Scientist: The target is a predicted nucleotidyltransferase from Pelotomaculum, or possibly one domain of it: MENYSGTVNKMKGIPFLPFLAEYFSKKPEVIAAYIFGSYAEGVNRPDSDVDIAVLLVHLPADTLKYRLDVMDDTRKLAGRNTEVIVLNEAPRLLQFQVIQKGKVIYEKDADKRALFEMSAAGRYYDYKRYFDYHARQLVERIKGGGLGAR

The starting minibinder is: MSFADVTNAKDFETMMEEALLRNGMEGLSKRQRYQVRIEFTEEYLRDLEAALKRSSGKRADKLRDAITKVRASIARLKKKLAEQIAKEAAQ

This is the structural model for those sequences.
Amino acid sequence: MENYSGTVNKMKGIPFLPFLAEYFSKKPEVIAAYIFGSYAEGVNRPDSDVDIAVLLVHLPADTLKYRLDVMDDTRKLAGRNTEVIVLNEAPRLLQFQVIQKGKVIYEKDADKRALFEMSAAGRYYDYKRYFDYHARQLVERIKGGGLGAR
Amino acid sequence: MSFADVTNAKDFETMMEEALLRNGMEGLSKRQRYQVRIEFTEEYLRDLEAALKRSSGKRADKLRDAITKVRASIARLKKKLAEQIAKEAAQ
Repeated sequence: MENYSGTVNKMKGIPFLPFLAEYFSKKPEVIAAYIFGSYAEGVNRPDSDVDIAVLLVHLPADTLKYRLDVMDDTRKLAGRNTEVIVLNEAPRLLQFQVIQKGKVIYEKDADKRALFEMSAAGRYYDYKRYFDYHARQLVERIKGGGLGAR
Repeated sequence: MSFADVTNAKDFETMMEEALLRNGMEGLSKRQRYQVRIEFTEEYLRDLEAALKRSSGKRADKLRDAITKVRASIARLKKKLAEQIAKEAAQ
């Protein structure tokens, strides 16, 4: 009944998205679910795996088992292979890619999702500045003839 | 702050390469480009090793996997640097 996601309107032509949204709506631990990768970017092939990210209230005791269970369920609903990640524990770069290029297909708690996305973006940009600082220091030292350079 | 929060070695390599490009790597010689990659990746290795000492379970497994891949990457880079130095000496 409740088509919560405004994303469905923007992702017209992907017929299994409402089924995935309904599936996640029945899982109390799920704050939000995203599709990302080729399907979210509109460059998927007919046989592309569906990349799904789930944001959970907290990490399950066995994250691998959780992922595999959700993969098995979502594969049946999508009619093709799915890849499922738990966004909470994903690497910083992947978290950022999902929030930037992914599309929300289900959202239970908009405030918690917004707070997560702000935090993930902040963590990524902090790391980007950290990488930039180290890169700049190394390049300047090597170029400027540190102790062993020309 | 620590590079060990990036436990996927491919993700680290992507972020490192992008940061080097943004910060003047194109102005370095071929030899110097290998040198900065080696030094940056060695700092990553040191951070991973320090984090492993404080870790157990699944996190320790991820750190060990990253360390293995990072050591292989450093070895490959050092071989390329040696080849570049030899090439320049022969010219």

All structures and binding outcomes here are computed predictions, not measurements.

What happens with binder replacements N23D in helix 1 and F40H in helix 2?

Colleague: They give a far poorer predicted binder. N23 hydrogen-bonds to target D132, whereas aspartate puts like charges together, a likely penalty. H40 keeps phenylalanine's contacts with target F131, A135 and L138 but loses H134. Neither replacement is isolated, and the start remains the current lead.

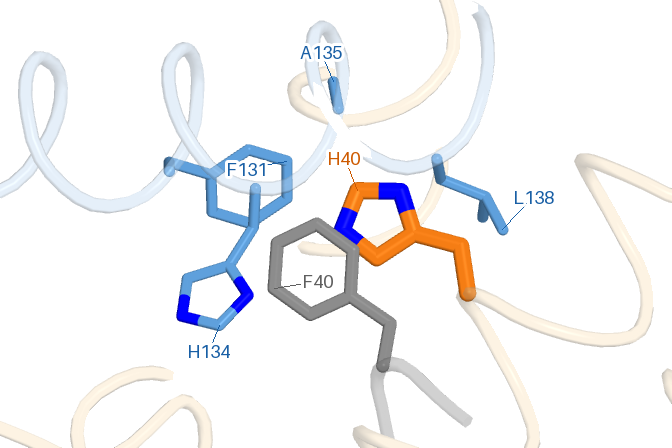
F40H beside target F131, H134, A135 and L138, with the old side chain gray, the new one orange and target residues blue. Throughout, dashed lines are the polar contacts of just the one model drawn; the text counts only contacts that most of the models share.

Scientist: How about S2Y in the opening loop and T14H in helix 1?

Colleague: Predicted binding hardly changes, so neither is kept. Y2 lies against target Y127 and Y130, but binder M1 lets go of both, perhaps an even trade. H14 touches target L93, as threonine does.

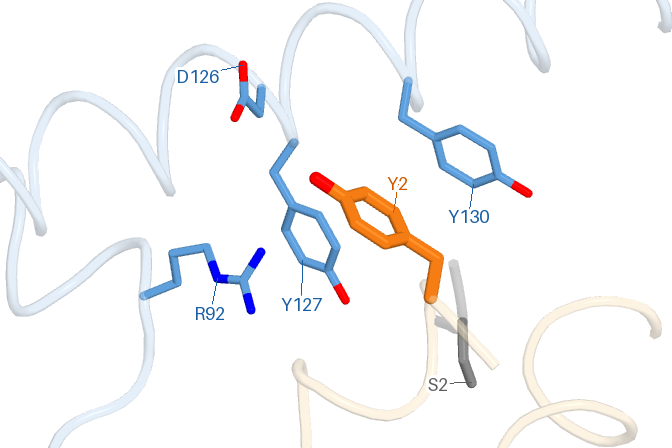
S2Y near target R92, D126, Y127 and Y130.

Scientist: And V6A in that loop, with L20D in helix 1?

Colleague: That step is predicted to be severely damaging. In the current lead, V6 rests on target Y127 and F131, and L20 on A135. The variant cannot be placed reliably, so its contacts are unknown. Burying aspartate against a nonpolar surface could plausibly be costly.

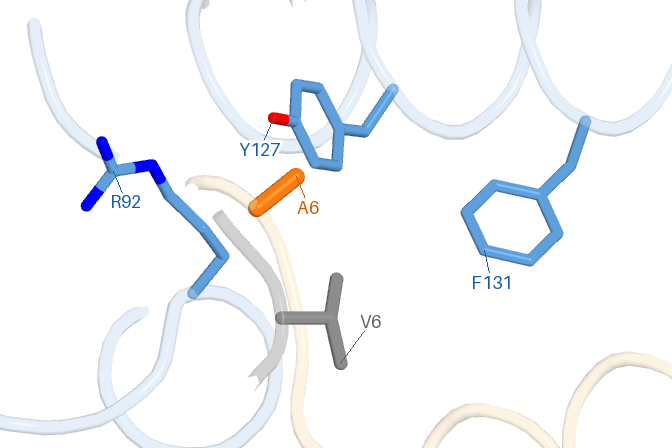
V6A, overlaid on the earlier design's pose, near target R92, Y127 and F131.

Scientist: What do R31V and E43I do in helix 2?

Colleague: They are predicted to be tolerated, without displacing the current lead. Position 31 has no lasting target contact either way. E43 grazes target H134, and isoleucine only brushes H134 and L138, probably too lightly to matter.

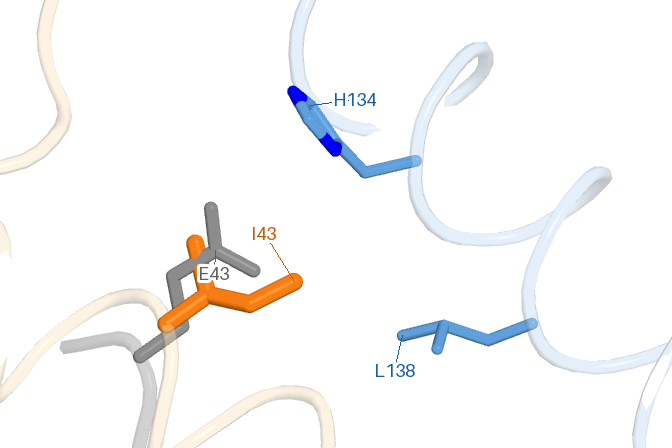
E43I beside target H134 and L138.

Scientist: What about S2N with E39D in helix 2?

Colleague: Expected affinity stays level, and the current lead stands. N2 retains the backbone hydrogen bond to target Y127. The shorter D39 still touches target L138 but loses the salt bridge to R141, suggesting that bridge is dispensable.

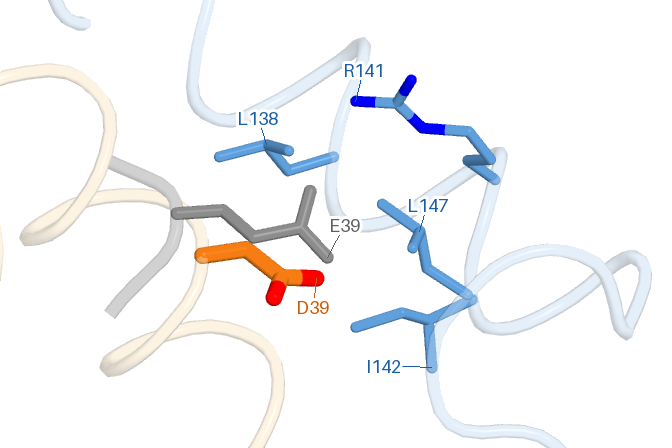
E39D among target L138, R141, I142 and L147.

Scientist: Suppose M1 at the tip and Q35 in helix 2 become phenylalanines, M1F and Q35F?

Colleague: The modelled interface is about as good, so both are set aside. F1 keeps target Y127 and Y130 but loses D126 and the backbone hydrogen bond to Y130. F35 covers target I142, L147 and G148, where glutamine only skims I142. Gains and losses may cancel.

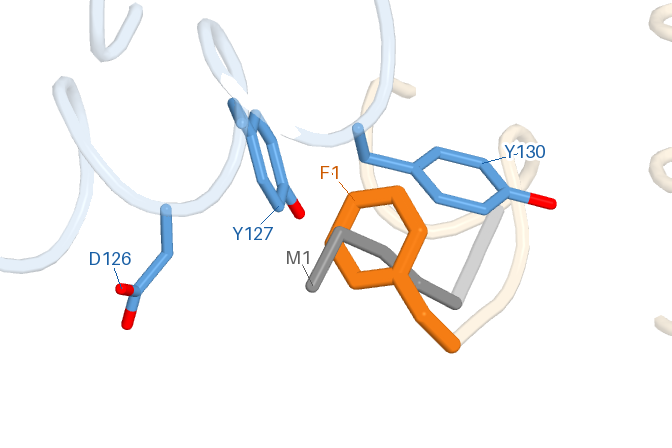
M1F near target D126, Y127 and Y130.

Scientist: How do R22Y in helix 1 and E88D in helix 3 fare?

Colleague: The pair is computed to be neutral and isn't retained. Tyrosine gives up R22's salt bridge to target D132, but also its closeness to the positive K128. Binder E18 now pairs with K128, possibly compensating. Position 88 stays off the interface.

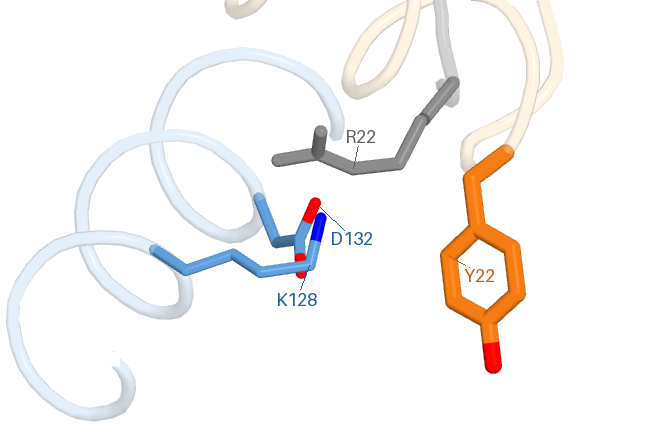
R22Y with target K128 and D132.

Scientist: And R31H with Q32M, in helix 2?

Colleague: Predicted binding is similar, leaving the current lead in place. Methionine loses Q32's hydrogen bond to the backbone of target I142 but still lies against that residue, which may suffice. H31, like arginine, makes no stable contact.

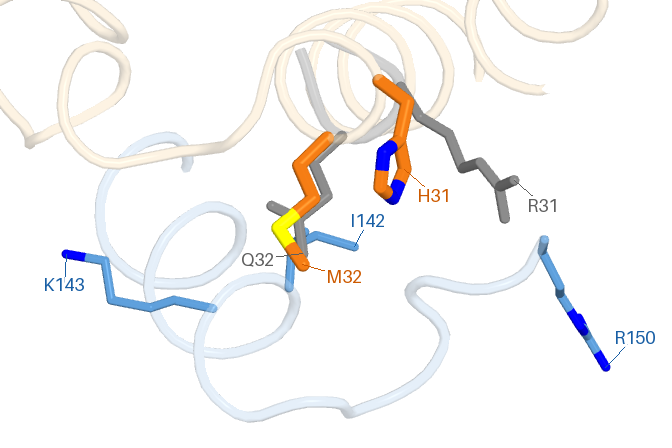
Q32M and R31H near target I142, K143 and R150.

Scientist: What comes of F40I and E88K?

Colleague: They are predicted to be tolerated, though neither carries forward. Of F40's target partners, isoleucine keeps only L138. Binder M16 now reaches target F131, perhaps filling in for the ring. K88 remains away from the target.

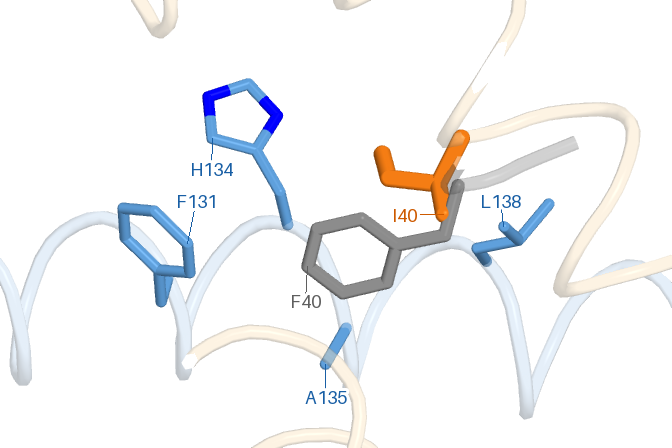
F40I beside target F131, H134, A135 and L138.

Scientist: What about D11L and A19K in helix 1?

Colleague: These are expected to reduce affinity sharply. L11 touches target L93, as aspartate does. A19 sits against target F131, while lysine also reaches D132 and brings positive charge near K128. Binder R22 loses its bridge to D132, and S2 its hydrogen bond to Y127. Crowding and repulsion at 19 are plausible causes, but D11L may contribute.

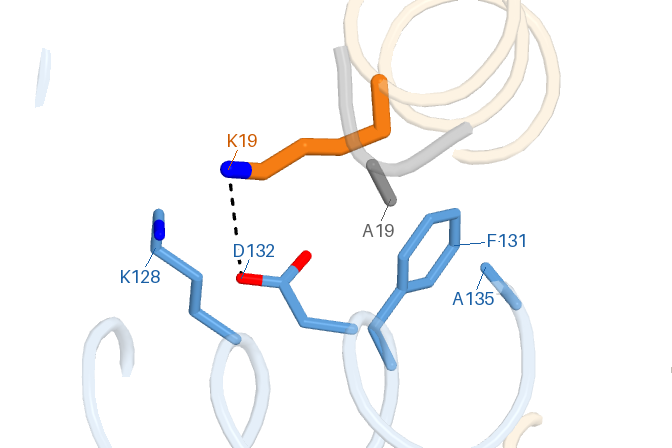
A19K among target K128, F131, D132 and A135.

Scientist: And S2L with L20M?

Colleague: There is little predicted difference, so the current lead stays. L2 keeps the backbone bond to target Y127 and meets Y130, while binder M1 releases both, as with S2Y. M20 touches target A135 more lightly than leucine but remains nonpolar.

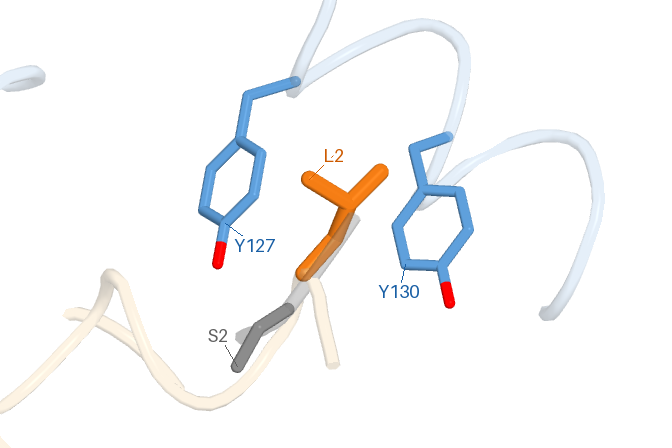
S2L beside target Y127 and Y130.

Scientist: What if D5A trims the opening loop and F12A trims helix 1?

Colleague: The modelled interface holds steady, and neither is adopted. A5 still touches target Y127, though positions 5 and 2 lose their hydrogen bonds to it. A12 hardly reaches target F131, but binder M16 makes contact there, possibly covering the loss.

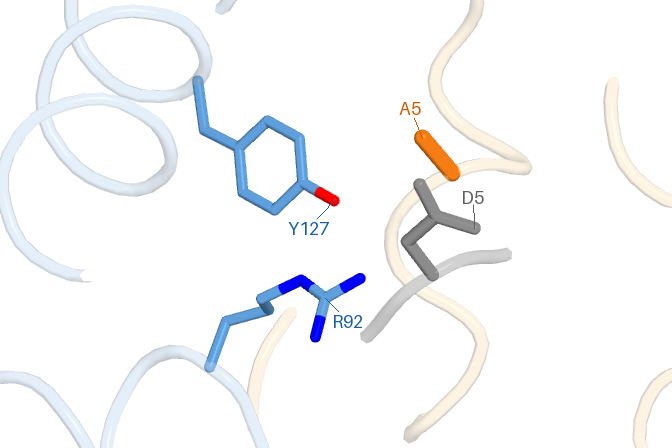
D5A near target R92 and Y127.

Scientist: How about Q32I and F40M?

Colleague: Again predicted binding is comparable, with the current lead unchanged. I32 touches target I142 without glutamine's hydrogen bond. M40 keeps target F131 and A135 but loses H134 and L138. Apparently position 40 needn't be aromatic.

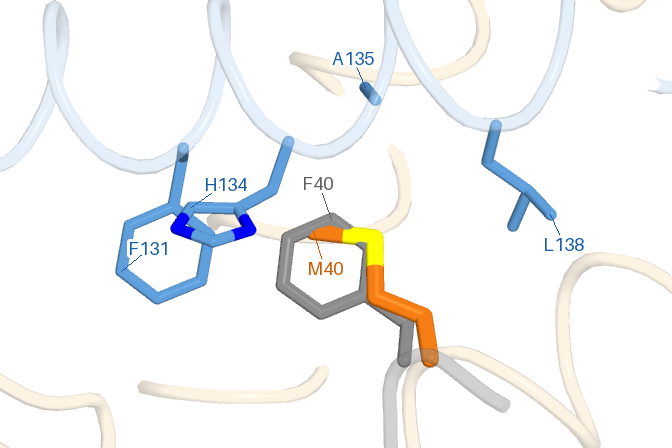
F40M beside target F131, H134, A135 and L138.

Scientist: And M1Q with F40G?

Colleague: This is a better predicted binder and becomes the current lead. Q1 touches only target Y130, and G40 just grazes L138. Binder M16 meets target F131, and V6 gains a backbone hydrogen bond to Y127 as S2 loses its own. Removing the ring may let the binder settle differently, but the contacts don't clearly explain the gain, and neither replacement earns sole credit.

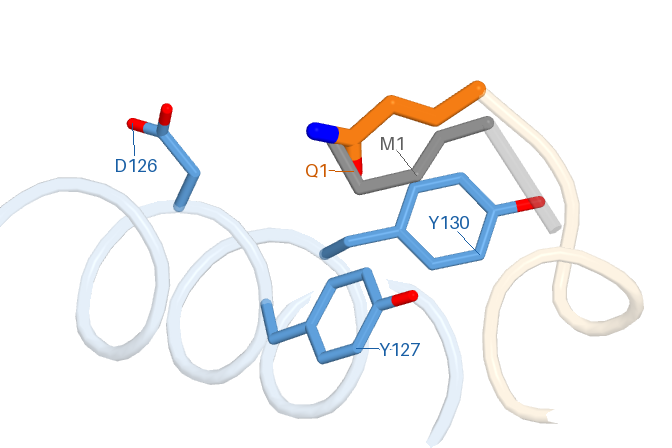
M1Q near target D126, Y127 and Y130.

Scientist: On that background, what do V6A and D11E do?

Colleague: They are computed to be favorable, and both join the current lead. A6 leaves target F131 but keeps its packing and backbone bond with Y127. The longer E11 still touches target L93 and adds hydrogen bonds to the backbone of R92 and L93, a plausible source of the gain. Binder F3 replaces D5 in bonding to Y127, and D5 now lies against R92. This also points to L20D as the earlier problem, although the background differs.

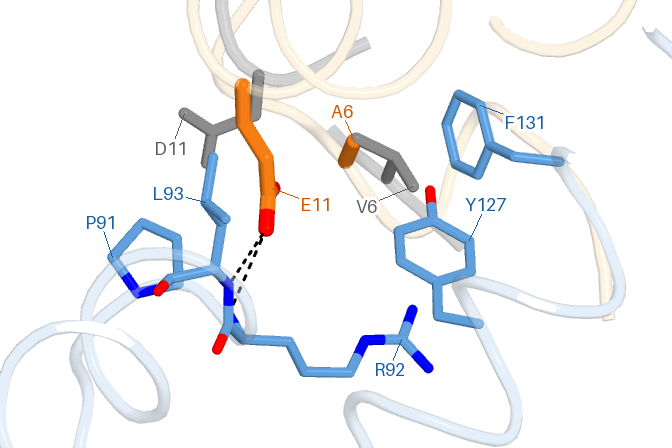
D11E and V6A among target P91, R92, L93, Y127 and F131.

Scientist: What about A19W and R22K in helix 1?

Colleague: The modelled interface deteriorates markedly, so both are dropped. Alanine touches only target F131, while tryptophan extends across D132, A135, R136 and V139 and hydrogen-bonds to D132. K22 loses arginine's contacts, and binder D5 its salt bridge to target R92. Since the R22Y variant loses the same arginine contacts without predicted harm, bulk at 19 is the likelier cause.

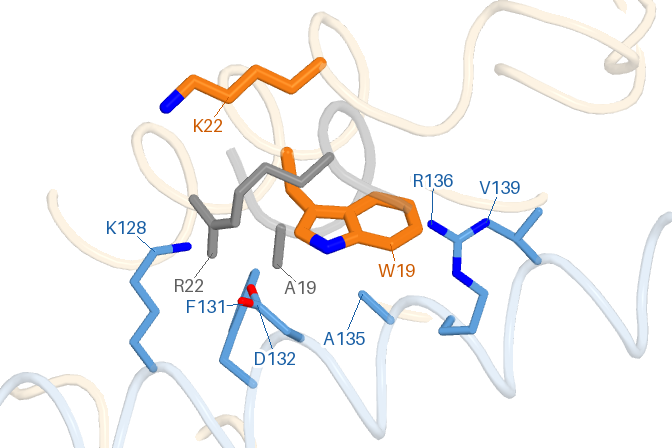
A19W and R22K among target K128, F131, D132, A135, R136 and V139.

Scientist: Which design is best overall?

Colleague: The one carrying M1Q, V6A, D11E and F40G, a far better predicted binder than the start, with a confidently modelled interface: QSFADATNAKEFETMMEEALLRNGMEGLSKRQRYQVRIEGTEEYLRDLEAALKRSSGKRADKLRDAITKVRASIARLKKKLAEQIAKEAAQ

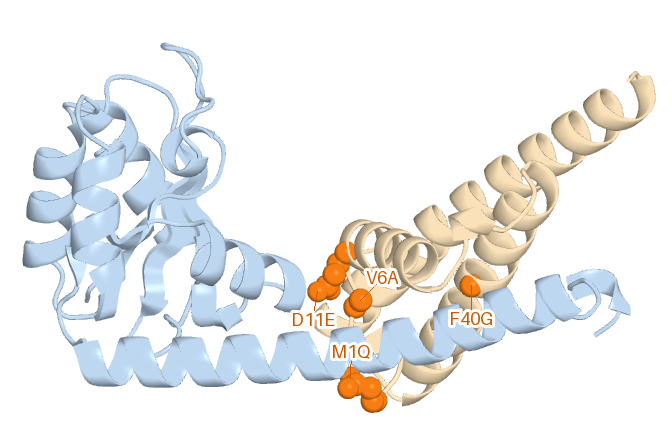
The final complex, with the target pale blue, the binder pale orange and side chains that differ from the start as orange spheres.

Scientist: So what does this target want from a binder?

Colleague: The predictions favor nonpolar cover for its helical face. Binder F3, F12, M15, M16 and A19 surround target F131, L20 meets A135, and L28 and V36 cover the stretch from L138 to I142. Polar contacts complement this: the opening loop's backbone bonds to target Y127, glutamate at 11 reaches the backbone of R92 and L93, and neutral N23 bonds to D132.

Binder positions 2, 31, 32 and 88 appear permissive, and 40 can be as small as glycine. Since the replacements come in pairs, the cautions are inferences: the predictions favor keeping 19 small, keeping 20 nonpolar, and avoiding negative charge at 23 beside target D132.